# Editing an antibody Fv against a DUF7718 protein

The target is a DUF7718 domain-containing protein from a Chloroflexota bacterium.

Target sequence: MRHVEFRRLLEDNIALRVEFDSERGRIIHFVAQLECQFDDDETWIAVVRYDTAHGYAHRDTMHPHQREEKTRMTMQDYNEAFTMAVNDIVGRRREYYRRYETWLKK

Starting Fv, numbered sequentially along each chain: VH: QVQLQQSGAELMKPGASVKISCKATGYTFKSFTIAWVKQRPGHGLEWIGEIDALFGLANYNEKFKGKATFTADTSSNTAYMQLSSLTSEDSAVYYCARYDLMILAFDYWGQGTTLTVSS VL: DIQMTQTTSSLSASLGDRVTISCRASQDISKLLNWYQQKPDGTVKLLIYYASNLQSGVPSRFSGSGSGTDYSLTISNLEQEDIATYFCQQIKSLLSTFGGGTKLEIK

In silico complex, binder last:
């Protein structure tokens, strides 16, 4: 079993955190998480999280003042789900940042 | 066999635009990102940016915003880079590469496309 | 931006030698570093990812090491086919950057 974990800076205040285990090139389970810093706070806050907890791939949308929203991913292949998750986080990082920032101000 | 086949060398005039293609075979195109890299003599390798093949979402090195535009066509398994408003500074070899997000590396590269912009 | 420095731009060695190529990052990159080989004809291949993981199909005489800001590529038992330019790349940030390259020549 191969274990991978890393944290990658997407912008000065936006990061991608990844953890996964794989066997023979196949992902057994993963986490891909968007983390952000807001205003002058040095705390990194989870904003979006993709993972395979509970035996299927899903996305959690974090809220500062409400319960997180869970959305099941339609893909059954964890390699495809992981790739989709990372691409979504990287490509929409600013959209997710601004959306969470708006929610924080309420 | 993973292979990235790029379009051939281009000779262009200043002010023109050019579109370089990168055709992928031997793997599931939509499962990987395509990165684009510029190499000029004396300047080494520069990451221009990348495009995911599934959603067509592009990320650009700020230096190349407005210069480079990426697209991907999943029906032909081909990625494209358009360079606009060409100058002599755009003369370089351009590579596409498959970006494997599970290893965070460019694991297969195209053969390179030489662009010459002459005044 | 994270800058990658390969202080040795050119290196000469004899067949069978052990060669070490160095790469330094301007800040910690947490082993998020790759090594590439560019042959004289322009062909580029991935050698090492995650600082020390050997890519499939790459000869075992290639190895990578390092952490933090300091990384190296080692070639043992140098062979004629190893004539190439070697580049490091950091992928810690989205804005990925490469070292300037180290050209290896055989005496």
């Amino acid at each position: 079993m191969r274990h991978v974990e890393f944290r990658r800076l997407l912008e000065d205040n936006i990061a991608l955190r990844v953890e996964f285990d794989s066997e023979r090139g196949r992902i057994i389970h993963f986490v891909a998480q968007l983390e952000c810093q807001f205003d002058d706070d040095e705390t990194w806050i989870a904003v979006v999280r993709y993972d395979t907890a509970h035996g299927y791939a899903h996305r959690d949308t974090m809220h500062p003042h409400q319960r997180e929203e869970k959305t099941r991913m339609t893909m059954q292949d964890y390699n495809e789900a992981f790739t989709m998750a990372v691409n979504d986080i990287v490509g929409r990082r600013r959209e997710y940042y601004r959306r969470y920032e708006t929610w924080l101000k309420k | 066999q993973v292979q990235l086949q790029q379009s051939g060398a281009e000779l262009m005039k200043p002010g023109a635009s050019v579109k370089i293609s990168c055709k992928a075979t031997g793997y599931t195109f939509k499962s990987f990102t395509i990165a684009w890299v510029k190499q000029r003599p004396g300047h080494g390798l520069e990451w221009i940016g990348e495009i995911d093949a599934l959603f067509g979402l592009a990320n650009y090195n700020e230096k190349f915003k407005g210069k480079a535009t990426f697209t991907a066509d999943t029906s032909s398994n081909t990625a494209y880079m358009q360079l606009s408003s060409l100058t002599s500074e755009d003369s370089a070899v351009y590579y596409c590469a498959r970006y494997d997000l599970m290893i965070l590396a460019f694991d297969y590269w195209g053969q390179g496309t030489t662009l010459t912009v002459s005044s | 931006d994270i800058q990658m420095t390969q202080t040795t731009s050119s290196l000469s060695a004899s067949l069978g030698d052990r060669v070490t190529i160095s790469c330094r990052a301007s800040q910690d990159i947490s082993k998020l570093l790759n090594w590439y080989q560019q042959k004289p004809d322009g062909t580029v291949k991935l050698l090492i990812y995650y600082a020390s993981n050997l890519q499939s199909g790459v000869p075992s005489r290639f190895s990578g090491s390092g952490s933090g800001t300091d990384y190296s590529l080692t070639i043992s038992n140098l062979e004629q086919e190893d004539i190439a330019t070697y580049f490091c790349q950091q992928i810690k940030s989205l804005l990925s950057t490469f070292g300037g390259g180290t050209k290896l020549e055989i005496k």

All structures and binding outcomes here are computed, not measured.

## Round 1: VH L101->F/M102->L/L104->R

Problem: Do these edits reduce the predicted hold on the target?

Solution: Yes, greatly, so the starting design remains the reference. In its CDR-H3, VH L101 rests on target V86, VH M102 on target F20, I27 and F82, and VH L104 on target F6. The variant cannot be placed reliably. Charge beside a hydrophobic patch may hurt, but no edit is isolated.

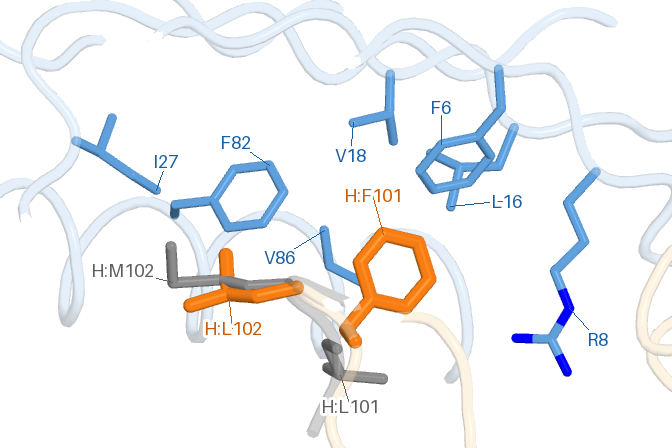
VH M102->L/L101->F near target I27, F82 and V86, with old side chains gray, new ones orange and target residues blue. Only one of the repeated predictions is pictured each time, with dashes for its possible hydrogen bonds; the text counts only contacts that most of the models share.

## Round 2: VH Y99->T / VL L32->N/I91->S

Problem: True or false: this variant and the reference are predicted to bind about equally.

Solution: False; the variant fares far worse and is discarded. In the reference, VH Y99 and the VL I91 backbone hydrogen-bond to target R8, while VL L32 lies against target F6. Smaller, polar replacements may undermine these contacts, though the variant's binding geometry is uncertain.

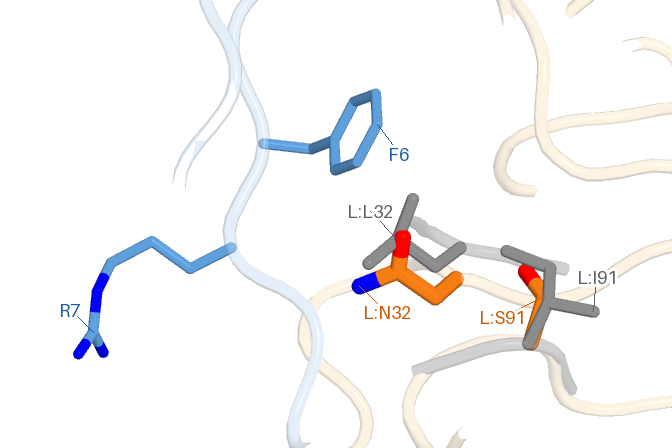
VL L32->N/I91->S near target F6 and R7.

## Round 3: VH F55->Y

Problem: Is this edit predicted to be beneficial, detrimental or neutral?

Solution: Beneficial, and the variant becomes the reference. Either ring in CDR-H2 lies against target M84. Elsewhere, VL K92 gains packing with target L9, but the contacts do not explain why a hydroxyl helps.

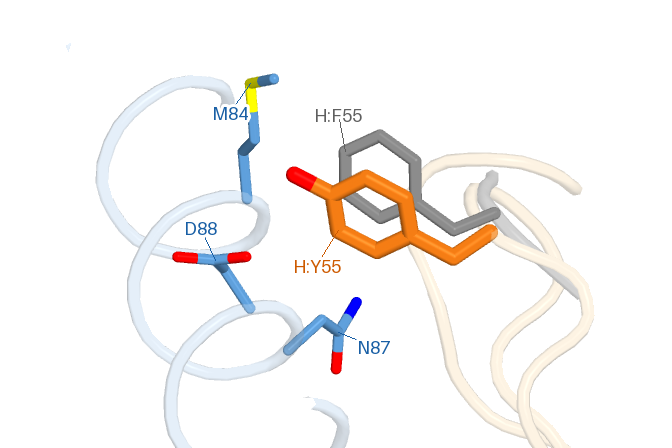
VH F55->Y near target M84, N87 and D88.

## Round 4: VH L101->F / VL N53->L/I91->K

Problem: Is this variant expected to bind more tightly than the reference?

Solution: No, far more weakly, so it is dropped. Beforehand, VH L101 meets target V86, VL N53 grazes target R2, and the VL I91 backbone bonds to target R8. No dependable arrangement emerges afterward. The lysine might repel that arginine, although the other edits could contribute.

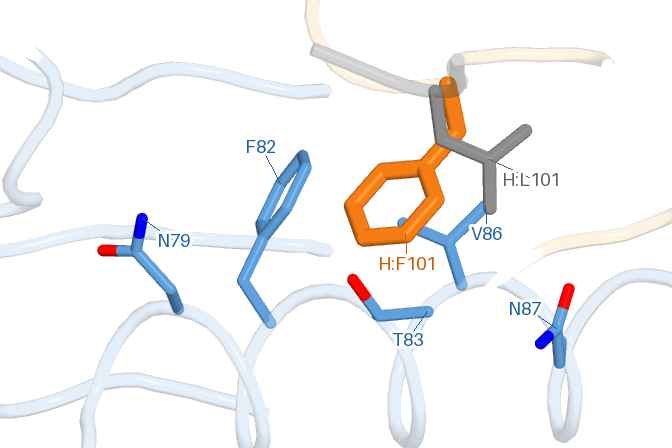
VH L101->F, overlaid on the reference pose, near target F82, T83 and V86.

## Round 5: VL N53->S

Problem: Is this edit bad news for predicted binding?

Solution: No, it is neutral, and the reference stands. The CDR-L2 asparagine only brushes target R2, and serine makes no lasting contact, so there is probably little to lose.

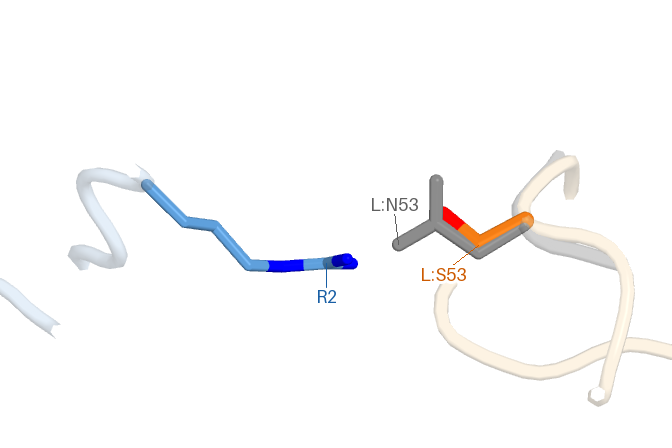
VL N53->S near target R2.

## Round 6: VH L101->Y

Problem: Does this edit tend to improve or spoil modelled binding?

Solution: It seems to do neither, so leucine stays. Tyrosine keeps the contact with target V86, adds target T83 and N87, and hydrogen-bonds to the latter. The cost of stripping water from polar groups may offset those gains.

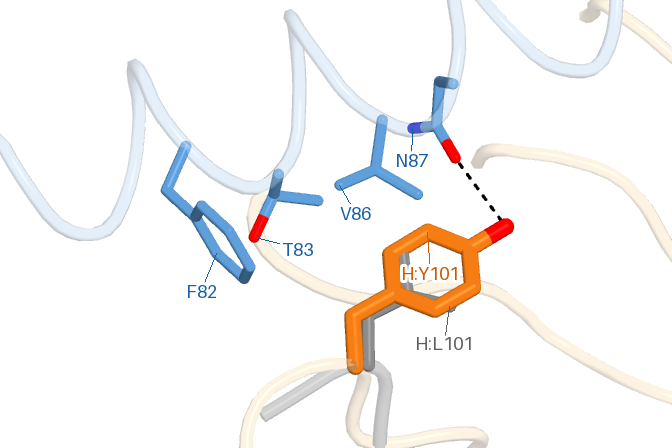
VH L101->Y near target T83, V86 and N87.

## Round 7: VL L94->F

Problem: Does this edit loosen the binder's computed hold?

Solution: Yes, severely, and leucine is retained. This CDR-L3 residue pairs its backbone with that of target L9 and nestles against target L10. With phenylalanine, the complex has no trustworthy placement. The rigid ring may be too bulky to permit the backbone pairing.

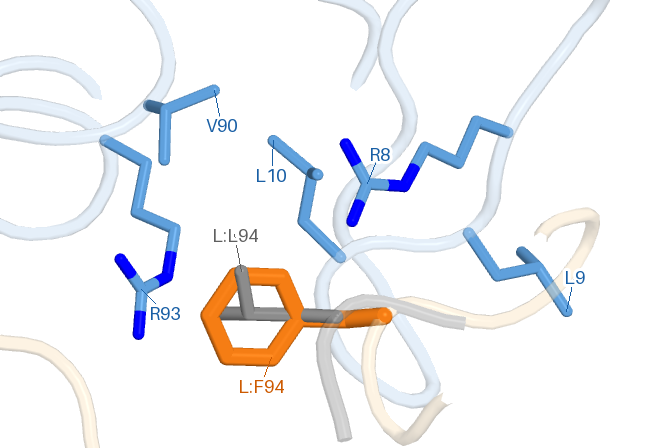
VL L94->F near target L9, L10 and V90.

## Round 8: VH L54->Y/Y55->F / VL S93->Y

Problem: True or false: predicted binding is about equal to the reference's.

Solution: False; it is much worse, and the edits are rejected. In the reference, VH L54 has no stable partner, VH Y55 meets target M84, and the VL S93 backbone bonds to target R8. The variant's position is unresolved. Since the starting design accommodates VH F55, crowding by a new tyrosine seems the likelier cause.

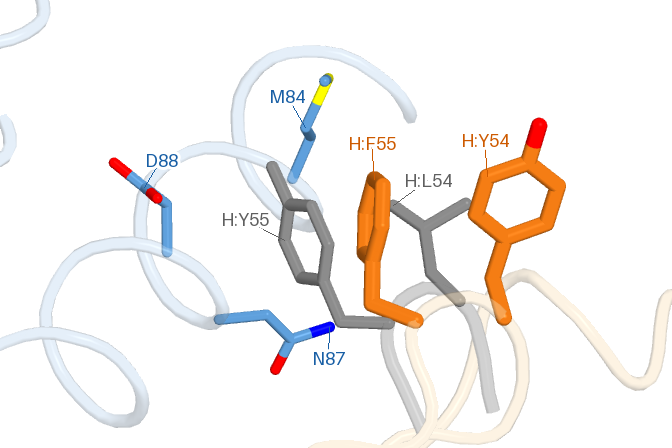
VH Y55->F/L54->Y, overlaid on the reference pose, near target M84, N87 and D88.

## Round 9: VL Q27->W

Problem: Which label fits the prediction: beneficial, detrimental or neutral?

Solution: Neutral, leaving the reference unchanged. The CDR-L1 glutamine skims target L9, while tryptophan finds no regular partner. Packing between VL K92 and target L9 also disappears, suggesting that it matters little.

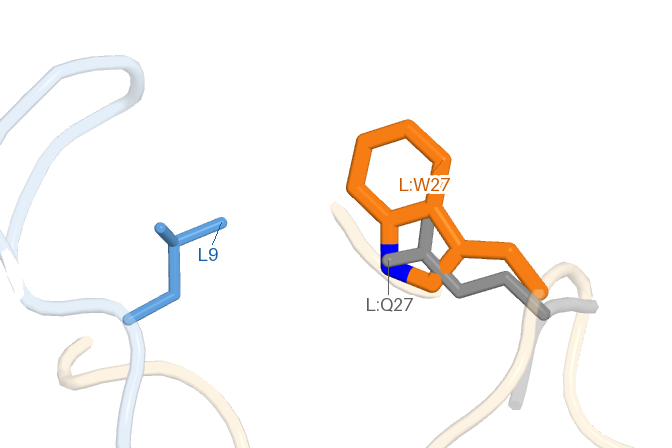
VL Q27->W near target L9.

## Round 10: VH Y55->F/L57->Y / VL I91->G

Problem: Does this variant bind more tightly in the model?

Solution: No, predicted binding is essentially unchanged, and the reference stays. VH F55 keeps target M84 and adds N87 and D88. VH Y57 reaches target G91 and R92, where leucine had no steady contact. VL G91 preserves the backbone bond to target R8. Elsewhere, the VH M102 backbone bonds to target R2, but VH L104 loses target R8. Gains and losses may cancel.

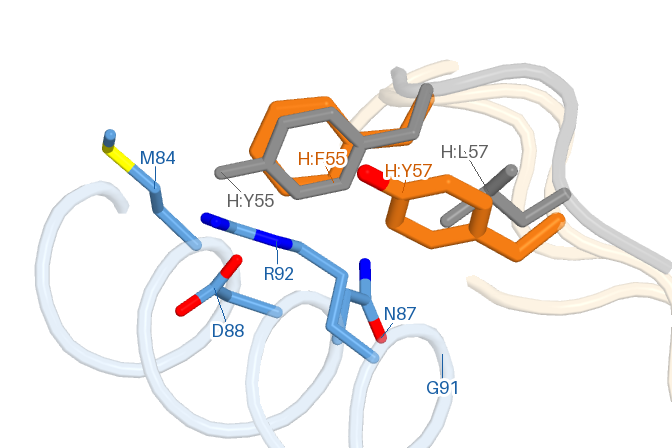
VH Y55->F/L57->Y near target M84, G91 and R92.

## Round 11: VL I91->M

Problem: Is methionine bad news for computed binding?

Solution: No, good news: predicted binding rises, making this the reference. The CDR-L3 backbone bond to target R8 persists, and VL Y50 now settles against target V4 and F6. The flexible, unbranched side chain may help indirectly by letting its neighbours adjust.

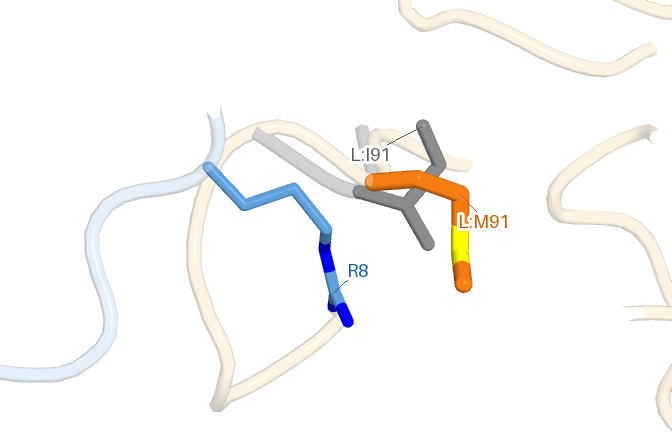
VL I91->M near target R8.

## Round 12: VH N59->Y/L104->V / VL Y49->V

Problem: Do these edits improve or spoil predicted binding?

Solution: They spoil it badly and are abandoned. VH position 59 trades its hydrogen bond with target R93 for bonds to the target backbone at N87 and G91, plus packing on V90 and G91. VH V104 keeps target F6 but loses R8. VL framework position 49 loses target R2, and VL Y50 loses target V4 and F6. The lost packing plausibly outweighs the gains, but blame cannot be assigned to one edit.

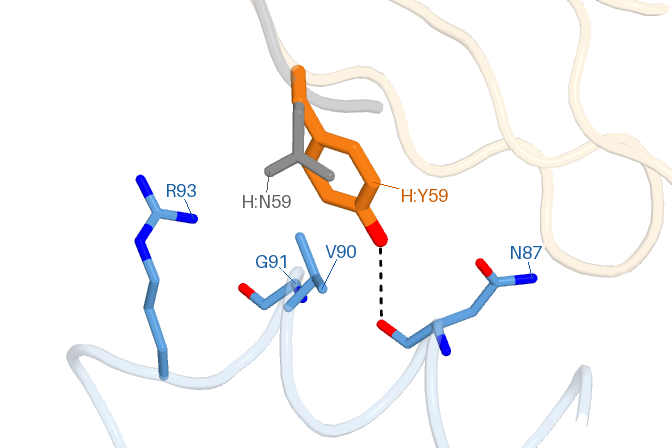
VH N59->Y near target N87, G91 and R93.

## Round 13: VH L101->W

Problem: Does tryptophan weaken the modelled hold?

Solution: Yes, sharply, so leucine remains. Leucine touches target T83 and V86, whereas tryptophan contacts target R8, L16, V86 and V90 and hydrogen-bonds to N87. Tyrosine is tolerated here, so the larger double ring may strain the fit despite its wider reach.

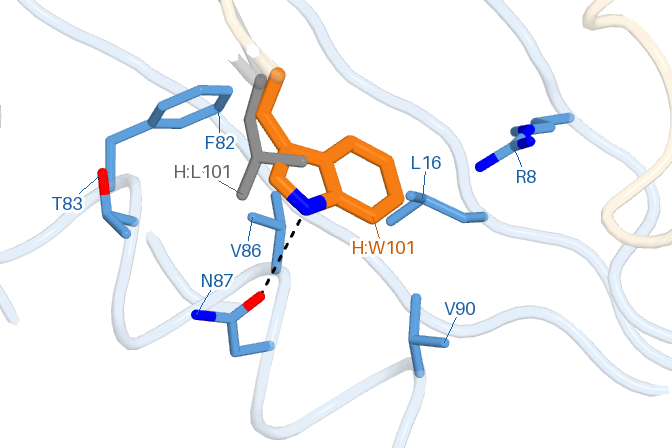
VH L101->W near target R8, L16, V86 and V90.

## Round 14: VH S31->L/Y55->F / VL S93->R

Problem: True or false: this variant roughly matches the reference in predicted binding.

Solution: False; it does better and becomes the reference. In CDR-H1, VH L31 keeps serine's backbone bond to target T83 and adds packing on E80. VH F55 extends from target M84 to N87 and D88, while VH L54 gains target M84. VL R93 retains the backbone bond to target R8, covers target L9 as VL K92 loses that packing, and forms a salt bridge with target D12. Charge pairing and broader packing may both help, but their shares are unknown.

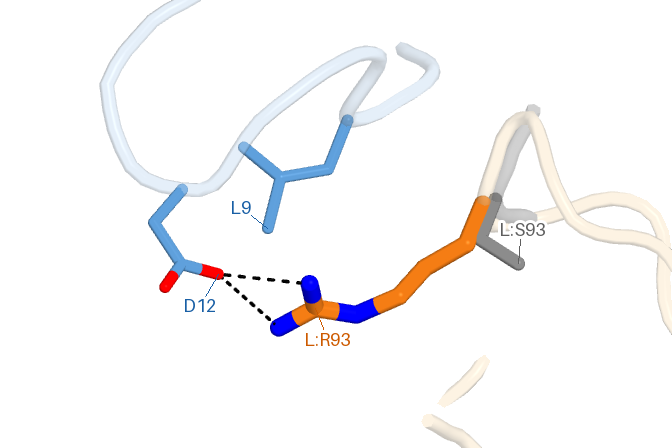
VL S93->R near target L9 and D12.

## Round 15: VH L31->F/M102->F / VL R93->S

Problem: Is the computed effect beneficial, detrimental or neutral?

Solution: Neutral, so the reference is kept. VH F31 still touches target E80 but loses the bond to T83. VL S93 keeps its backbone bond while giving up target L9 and D12. VH F102 adds target N79 to the F20, I27 and F82 patch. Either that compensates, or the lost contacts matter little.

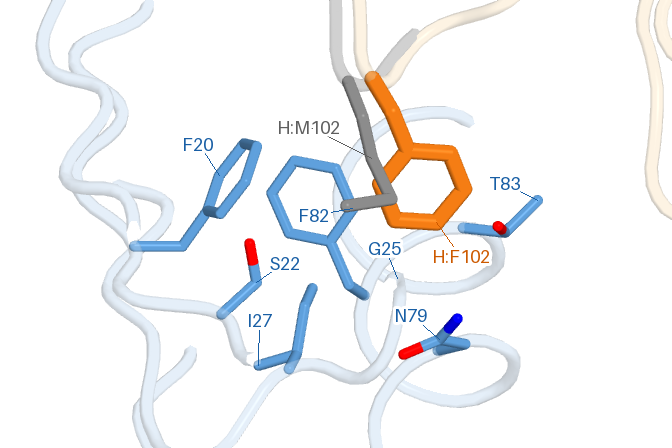
VH M102->F near target F20, I27, N79 and F82.

## Round 16: VL Y50->R

Problem: Is this variant predicted to bind more tightly?

Solution: No, about equally, and tyrosine stays. By now this CDR-L2 residue only grazes target F6, and arginine leans on target V4 instead, apparently an even exchange.

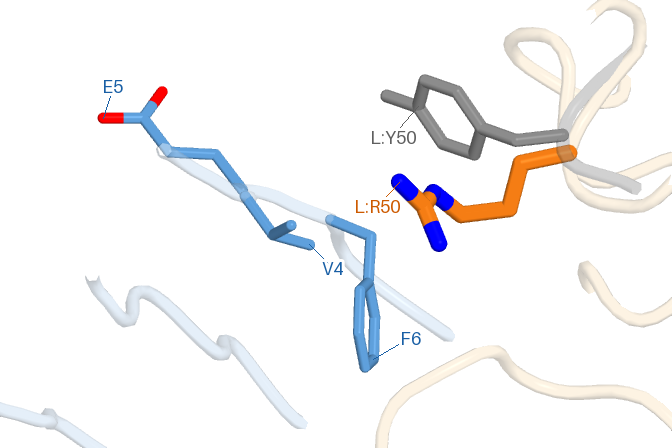
VL Y50->R near target V4, E5 and F6.

## The resulting design: VH S31->L / VL I91->M/S93->R

The overall best comes from round 14 and is predicted to bind far better than the start, with a confidently modelled interface. VH position 55 is back to its original phenylalanine.

Final Fv: VH: QVQLQQSGAELMKPGASVKISCKATGYTFKLFTIAWVKQRPGHGLEWIGEIDALFGLANYNEKFKGKATFTADTSSNTAYMQLSSLTSEDSAVYYCARYDLMILAFDYWGQGTTLTVSS VL: DIQMTQTTSSLSASLGDRVTISCRASQDISKLLNWYQQKPDGTVKLLIYYASNLQSGVPSRFSGSGSGTDYSLTISNLEQEDIATYFCQQMKRLLSTFGGGTKLEIK

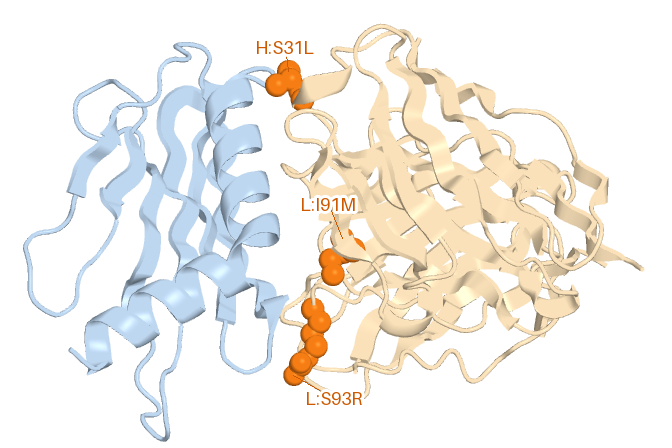
The final complex, with the target pale blue, the binder pale orange and side chains that differ from the start as orange spheres.

## What this target wants

Along the target strand from F6 to L10, the predictions favor backbone hydrogen bonds from VL positions 91 to 94, with methionine at 91 and leucine at 94. VH L104 and VL L32 cover target F6, and VH Y99 bonds to target R8. VL R93 suits the acidic target D12, though its own benefit is unproven.

Against the helical surface, they favor hydrophobic side chains: VH L31 at target E80, VH L54 and F55 at target M84, VH L101 (or tyrosine) at target V86, and VH M102 among target F20, I27 and F82.

They argue against tryptophan at VH 101 and phenylalanine at VL 94. Less certainly, since those edits come in groups, they discourage shrinking the residues around target F6 or making them polar. Extra contacts alone do not ensure better predicted binding.